How does a small helical protein grip a surface that is partly oily and partly charged? This site on Immunity protein 8, from Paenibacillus, spreads across strands and loops where aromatic side chains lie among acidic ones. Covering it displaces water, and a binder has to make up for the polar interactions lost along the way. All structures and binding changes here are computed predictions, not measurements.

The target sequence: MEFDYCNVELDEMKERLFMEIGCKFQDEPEELYVIQMTGEPSGALKEVRLLFNTMDCRYSFKEDELASLLEYVREQLSSSEYAEWFEALPYYG

The starting 64-residue minibinder: SALVERLAEVLEEIRETQNAGKFLSEELYEAYEEAMEAVAREYGEEALDEAMYELNRGRNERRR

Predicted structure:
């Protein structure tokens, strides 16, 4: 699983982040999937889903994939105002 | 059918938007919902599900 981009948008209540991460699988290098999820001020990632063309793939994320995803998000947001949202707490749970 | 062709056009625009790394606009979301509703109204929910599967080339189930 290779990550292509990370988009973030604060919700209207400014309480959660909506995130879309473009990703590709090694066996389908030309097909873009989108990981959709929400982030909370506590650092929790919620409702992590893999989509293809808006359709839920019902994908089961592995622990190492979730860890890599969180590391990618932290890196992409490290210079943003959201950098501290994704500190260590989610991956200790 | 013209309704399924319209749905296919909207899905292609969605793919292009996502391939460019952008969030979908509200207008595109509305067009998508309207296109799906039109197919479901005319041909039924089962026909909509089949059309969506075919238009997404089964990719939404490949990773299940």
């Amino acid at each position: 699983m290779e990550f292509d981009y990370c988009n973030v948008e604060l919700d209207e209540m400014k309480e959660r982040l909506f995130m879309e991460i473009g990703c590709k699988f090694q066996d389908e290098p030309e097909e873009l999937y989108v990981i959709q999820m929400t982030g909370e001020p506590s650092g929790a990632l919620k409702e992590v889903r893999l989509l293809f063309n808006t359709m839920d793939c019902r994908y089961s994320f592995k622990e190492d994939e979730l860890a890599s995803l969180l590391e990618y998000v932290r890196e992409q947001l490290s210079s943003s105002e959201y950098a501290e949202w994704f500190e260590a707490l989610p991956y200790y749970g | 059918s013209a309704l399924v062709e319209r749905l296919a056009e909207v899905l292609e625009e969605i793919r292009e938007t996502q391939n460019a790394g952008k969030f979908l606009s509200e207008e595109l979301y509305e067009a998508y919902e309207e296109a799906m509703e039109a197919v479901a109204r005319e041909y039924g929910e089962e026909a909509l599900d089949e059309a969506m599967y075919e238009l997404n080339r089964g990719r939404n189930e490949r990773r299940r």

The binder's first helix and the loop after it meet the target's strands, its second helix touches the target's Thr54, and its third and fourth helices lie mainly against the target's loops. This is the first working design, and each variant is built from and compared with the working design of the moment.

In this model, leucine in place of Tyr32, valine in place of Ala51 and serine in place of Arg59 together appear to leave binding about the same. In the second helix, Leu32 still rests on the target's Thr54 but cannot make tyrosine's hydrogen bond. Position 51 has no lasting contact either way, while Ser59, in the fourth helix, gives up a salt bridge to the target's Glu28 and contact with its Phe52. New contacts elsewhere may compensate. The edits are not kept.

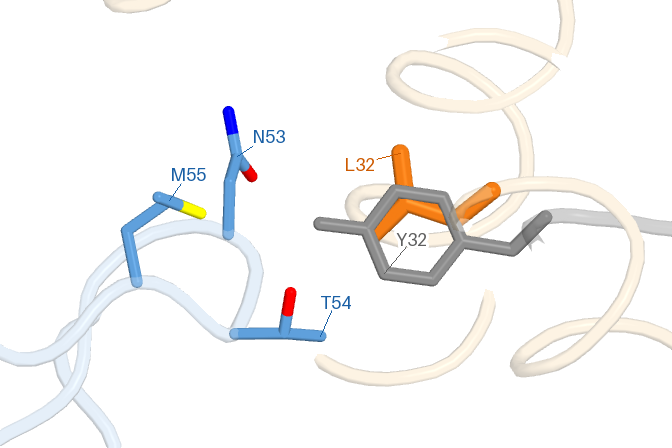
Leucine in place of Tyr32 near the target's Asn53, Thr54 and Met55, with the old side chain gray, the new one orange and target residues blue. Only one of the repeated predictions is pictured each time, with dashes for its possible hydrogen bonds; the text goes by what most predictions agree on, which may be fewer bonds.

Tyrosine in place of Asn56 is up next, and the result is a looser predicted binder. From the third helix, Asn56 lies against the target's Phe52 and hydrogen bonds to its Asn53. With tyrosine, the binder cannot be placed reliably, perhaps because the ring is too bulky for a spot that suits a small amide. Asn56 stays.

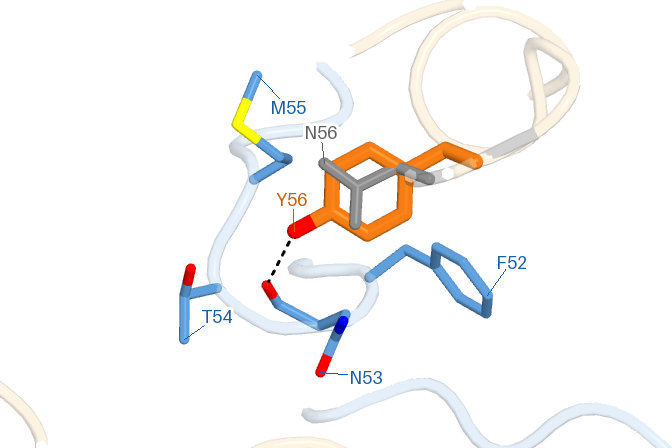
Tyrosine in place of Asn56, beside the target's Phe52, Asn53, Thr54 and Met55.

With proline in place of Leu11, histidine in place of Arg15 and lysine in place of Arg59, the binder is expected to bind far worse. In the working design, Leu11 grazes the target's Asn53, and the two arginines pair with its Glu31 and Glu28. The variant has no dependable bound arrangement and is dropped. Proline could disrupt the first helix, and mostly neutral histidine is a poor salt bridge partner, but the effects cannot be separated.

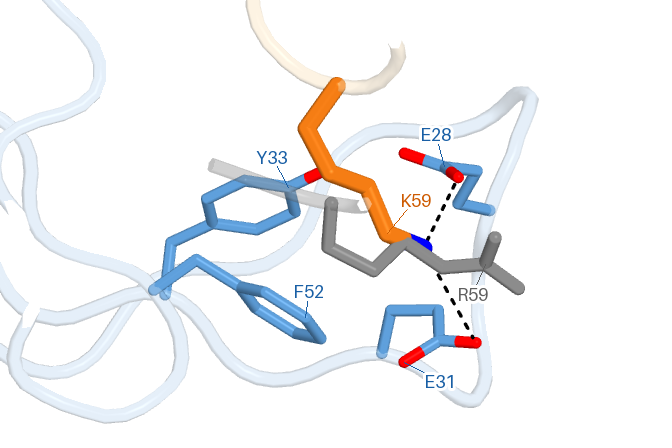
Lysine in place of Arg59, with the target's Glu28, Glu31, Tyr33 and Phe52.

Alanine in place of Arg59 leaves predicted binding essentially as it is. The salt bridge to the target's Glu28 goes, while the methyl group sits against its Tyr33 and Phe52. That salt bridge seems dispensable, as exposed ion pairs often are. The working design is unchanged.

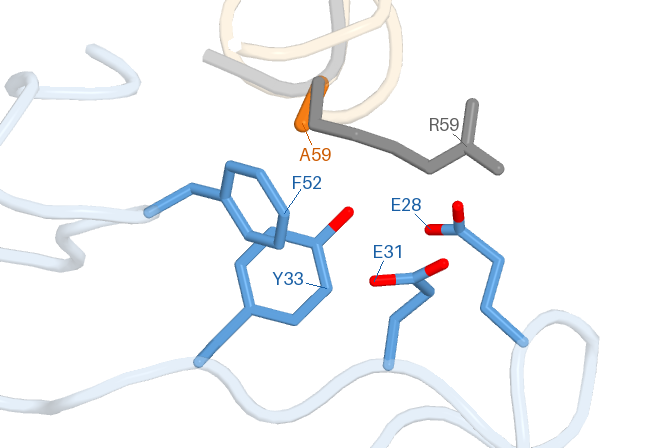
Alanine in place of Arg59, with the target's Glu28, Glu31, Tyr33 and Phe52.

In the model, alanine in place of Arg59, proline in place of Asn60 and lysine in place of Arg64 appear to make a better binder. Ala59 again meets the target's Tyr33 and Phe52. Where Asn60 touches only the target's Met55, Pro60 also reaches its Phe52 and Cys57. Lys64, like the arginine it replaces, holds a positive charge against the target's Arg58. Proline's compact, nonpolar ring may suit this hydrophobic patch, and proline is often tolerated near the start of a helix, though no single edit can take the credit. All three enter the working design.

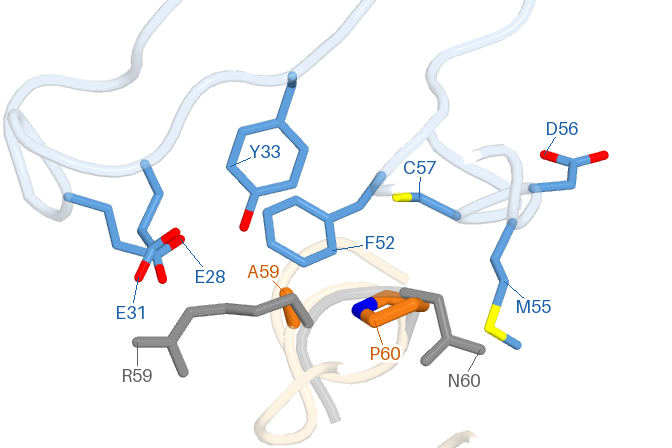
Alanine in place of Arg59 and proline in place of Asn60, near the target's Tyr33, Phe52, Met55 and Cys57.

The next edit is threonine in place of Leu24, and it gives a far looser predicted binder. This loop leucine only brushes the target's Thr54, so its contacts do not explain why the variant lacks a convincing bound structure. It might support the binder's own loop, where neighboring Phe23 lies across the target's strands. Leu24 is retained.

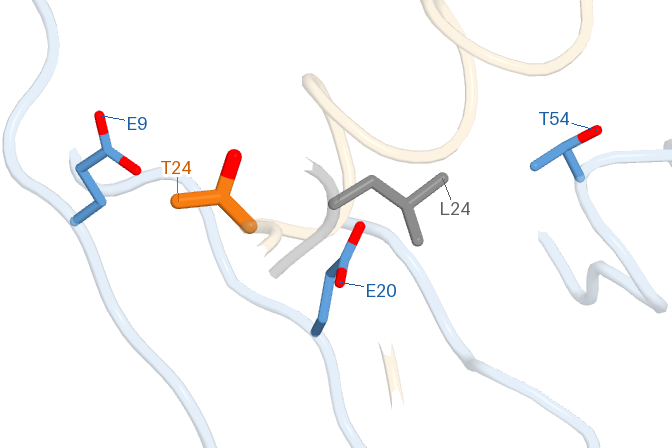
Threonine in place of Leu24, laid onto the working design's pose, with the target's Glu9, Glu20 and Thr54.

With arginine in place of Ala59, the binder is expected to bind about as well as before. Arginine trades contact with the target's Tyr33 for salt bridges to its Glu28 and Glu31, and still touches its Phe52. The cost of dehydrating and ordering a long charged side chain may cancel the attraction. Ala59 stays.

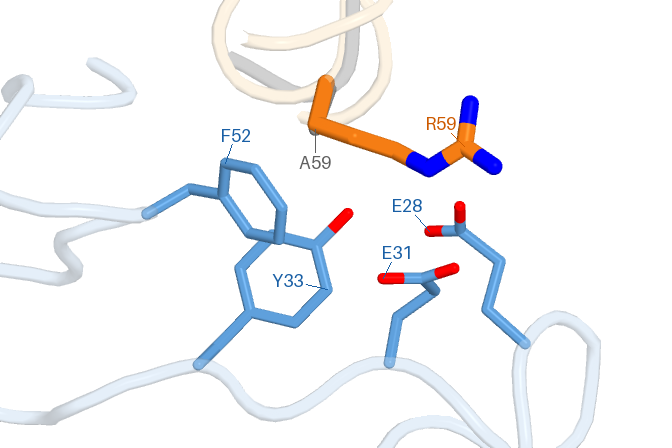
Arginine in place of Ala59, among the target's Glu28, Glu31, Tyr33 and Phe52.

Combining leucine in place of Tyr32, arginine in place of Ala59 and leucine in place of Pro60 weakens predicted binding. Leu32 loses the hydrogen bond to the target's Thr54 and merely skims that loop, while Arg59 pairs with the target's Glu28 and Glu31. Leu60 keeps the target's Met55 but loses its Phe52 and Cys57. Since arginine alone makes little difference, suspicion falls on the leucines or on the combination. None is carried forward.

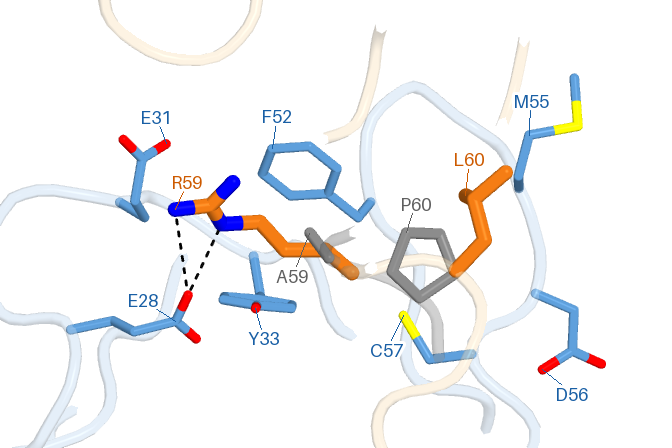
Arginine in place of Ala59 and leucine in place of Pro60, near the target's Glu28, Glu31, Phe52, Met55 and Cys57.

As modelled, proline in place of Arg63 appears to leave the binder far worse at binding. From the fourth helix, Arg63 lies against the target's Phe25, Tyr33, Leu50 and Cys57 and forms salt bridges with its Asp27 and Glu28. Proline has neither the reach nor the charge, and it may also distort the helix. No trustworthy complex emerges, and Arg63 remains.

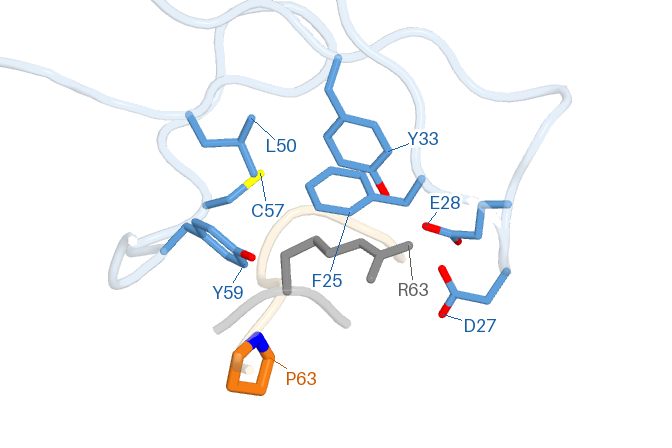
Proline in place of Arg63, with the target's Phe25, Asp27, Glu28, Tyr33, Leu50 and Cys57.

Tyrosine in place of Arg62 is evaluated next, and the binder is predicted to be looser than the working design. At this fourth-helix position, a salt bridge with the target's Glu28 becomes a hydrogen bond, and the binder's Pro60 slips off the target's Phe52 and Cys57. A neutral donor seems an inadequate substitute for the charge, so the edit is set aside.

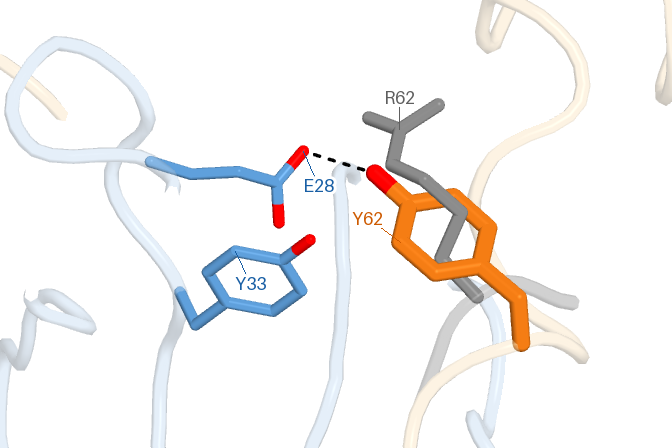
Tyrosine in place of Arg62, beside the target's Glu28 and Tyr33.

With serine in place of Ala59, computed binding is about the same. Serine lets go of the target's Tyr33 and Phe52, while the binder's Arg62 picks up both and several other contacts shift. Position 59 looks tolerant, and the working design keeps alanine.

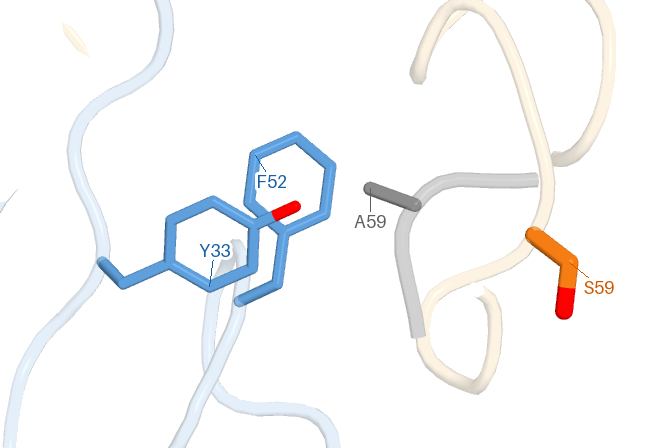
Serine in place of Ala59, beside the target's Tyr33 and Phe52.

Threonine in place of Arg57 is predicted to weaken binding. From the loop before the fourth helix, Arg57 forms a salt bridge with the target's Glu31, whereas short, neutral threonine only grazes its Phe52. The binder's Pro60 and Arg63 lose some packing too, suggesting that the bridge helps position that helix. Arg57 is kept.

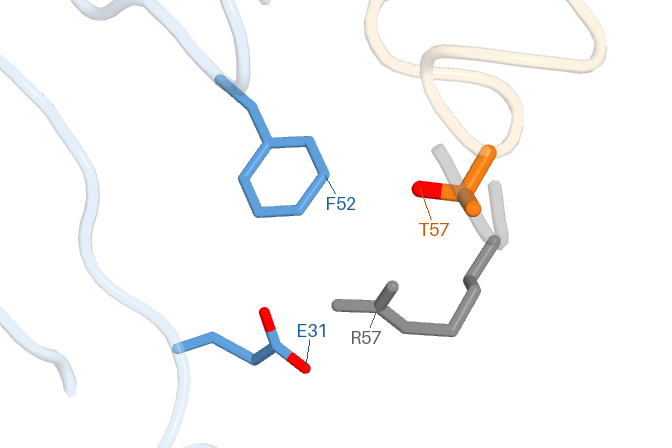
Threonine in place of Arg57, with the target's Glu31 and Phe52.

In this model, histidine in place of Arg63 appears to make binding far worse. Arginine's nonpolar contacts and its salt bridges to the target's Asp27 and Glu28 give way to an uncertain placement of the binder. Histidine fits a helix more readily than proline, so the two results together point to arginine's length and charge. The edit is dropped.

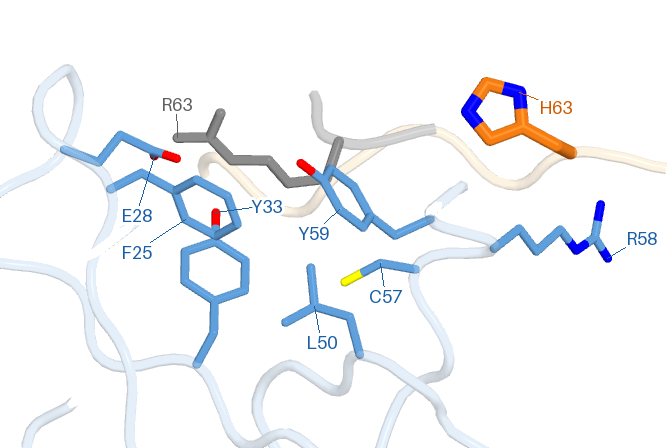
Histidine in place of Arg63, laid onto the working design's pose, near the target's Phe25, Glu28, Tyr33, Leu50 and Cys57.

Next comes glutamine in place of Arg62, which yields a looser predicted binder. Glutamine hardly reaches the target's Glu28, arginine's salt bridge partner. With both an aromatic and a flexible neutral replacement faring worse, positive charge is the likely requirement. Arg62 stays.

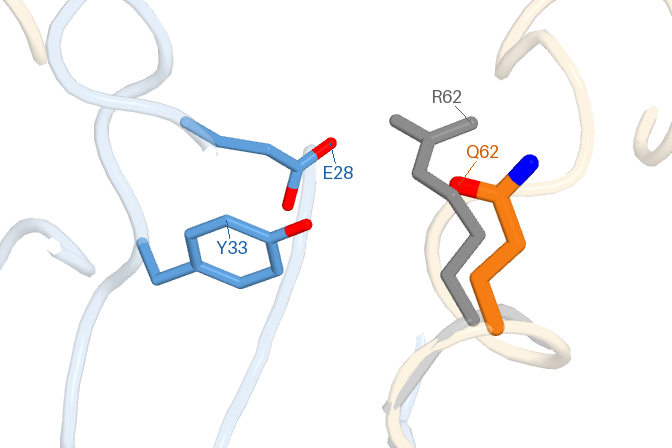
Glutamine in place of Arg62, beside the target's Glu28 and Tyr33.

With leucine in place of Tyr32 as the only edit, the binder is expected to bind better. Leucine stays against the target's Thr54 without the hydrogen bond, and the binder's Pro60 loses touch with the target's Met55, so the contacts do not explain the gain. In the earlier variants containing this edit, the accompanying edits or a different background may have hidden its benefit. Leu32 joins the working design.

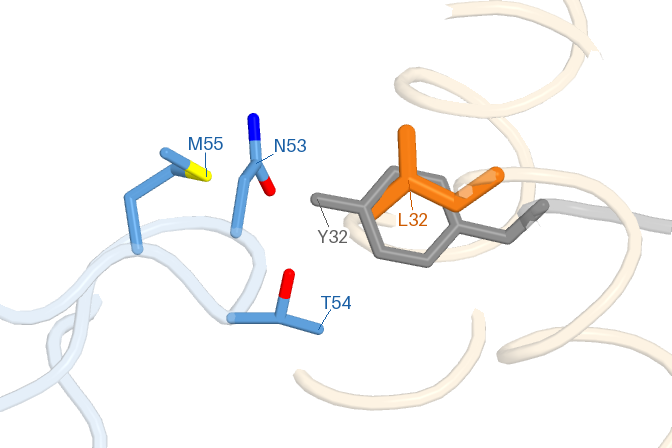
Leucine in place of Tyr32, near the target's Asn53, Thr54 and Met55.

Phenylalanine in place of Pro60 greatly weakens predicted binding. The large ring rests on the target's Met55 instead of its Phe52 and Cys57. The binder's Arg57 also loses its salt bridge to the target's Glu31, and the binder's Glu61 comes close to the like-charged target Glu28. Leucine here shows the same retreat to Met55, which suggests that proline's shape matters more than hydrophobicity alone. Pro60 remains.

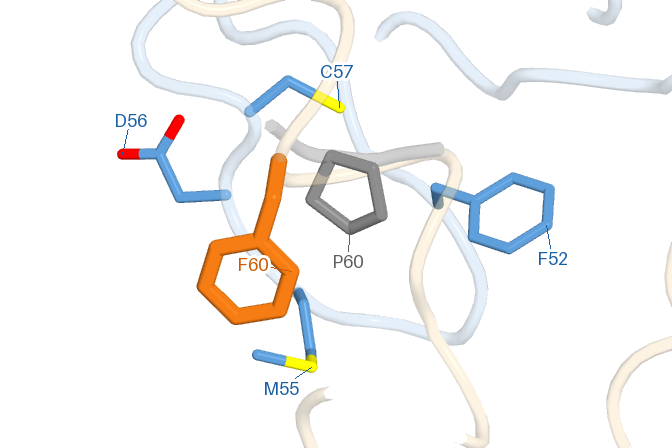
Phenylalanine in place of Pro60, with the target's Phe52, Met55, Asp56 and Cys57.

As modelled, glutamine in place of Lys64 appears to leave the binder better at binding. The terminal residue still lies against the target's Arg58, but its side chain is now neutral, which probably relieves the repulsion between two positive charges. Gln64 is carried forward.

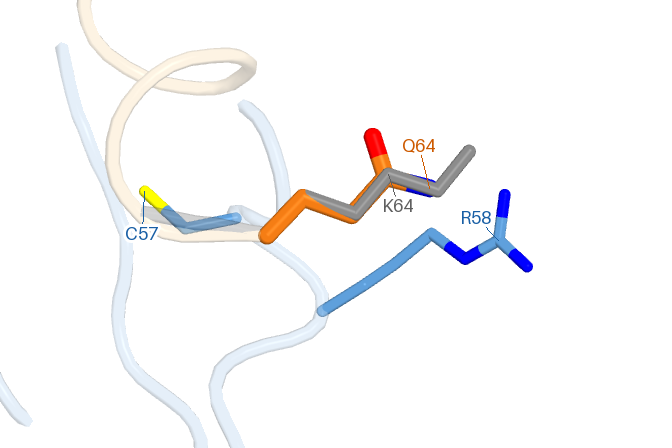
Glutamine in place of Lys64, beside the target's Cys57 and Arg58.

Alanine in place of Leu3, arginine in place of Asn19 and arginine in place of Ala59 are evaluated together, and the result is a far looser predicted binder. In the first helix, position 3 has no stable target contact before or after, and Arg19 largely loses asparagine's contact with the target's own Leu32. Arg59 again pairs with the target's Glu28 and Glu31. Because that edit alone makes little difference in an earlier background, the first-helix edits are the likelier cause, though neither is isolated. The variant is not kept.

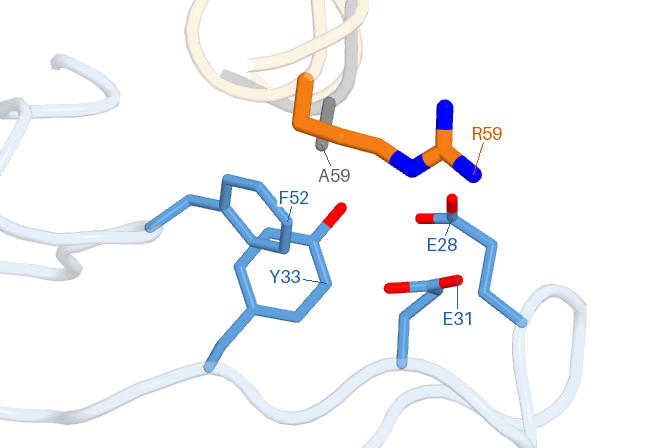
Arginine in place of Ala59, with the target's Glu28, Glu31, Tyr33 and Phe52.

The best design overall has leucine in place of Tyr32, alanine in place of Arg59, proline in place of Asn60 and glutamine in place of Arg64, and it is predicted to bind far better than the start.

Its sequence: SALVERLAEVLEEIRETQNAGKFLSEELYEALEEAMEAVAREYGEEALDEAMYELNRGAPERRQ

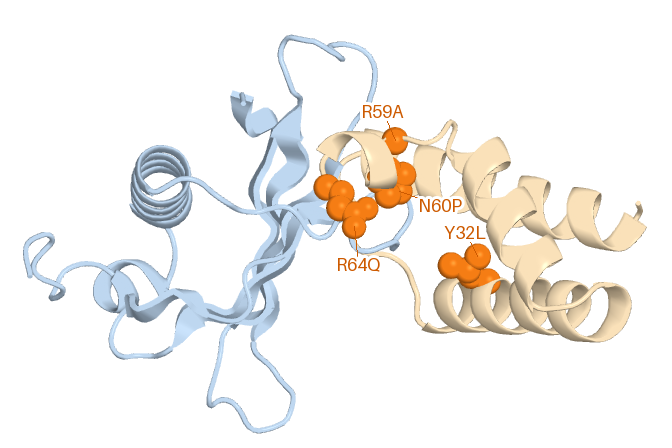
The whole final complex, with the target pale blue, the binder pale orange and the side chains that differ from the start as orange spheres.

The predictions favor a binder that places its positive charges selectively. Arginine at 63 matters most among them, apparently because it meets both the target's nonpolar Phe25, Tyr33, Leu50 and Cys57 and its acidic Asp27 and Glu28. Arginines at 57 and 62 are favored as partners for the target's Glu31 and Glu28. Extra salt bridges from position 59 bring no evident benefit, and position 64, next to the target's Arg58, does better with neutral glutamine than with lysine.

Along the target's loop from Phe52 to Cys57, the predictions favor modestly sized binder side chains: leucine at 32, a hydrogen-bonding asparagine at 56 and proline at 60. On the target's strands, the final model retains backbone hydrogen bonds from the binder's Gln18 and Gly21 and broad packing by its Phe23, although no variant tests them. The things to avoid are bulky rings at 56 or 60, loss of the arginines at 57, 62 or 63, and the assumption that a binder residue with little target contact, such as Leu24, is free to change.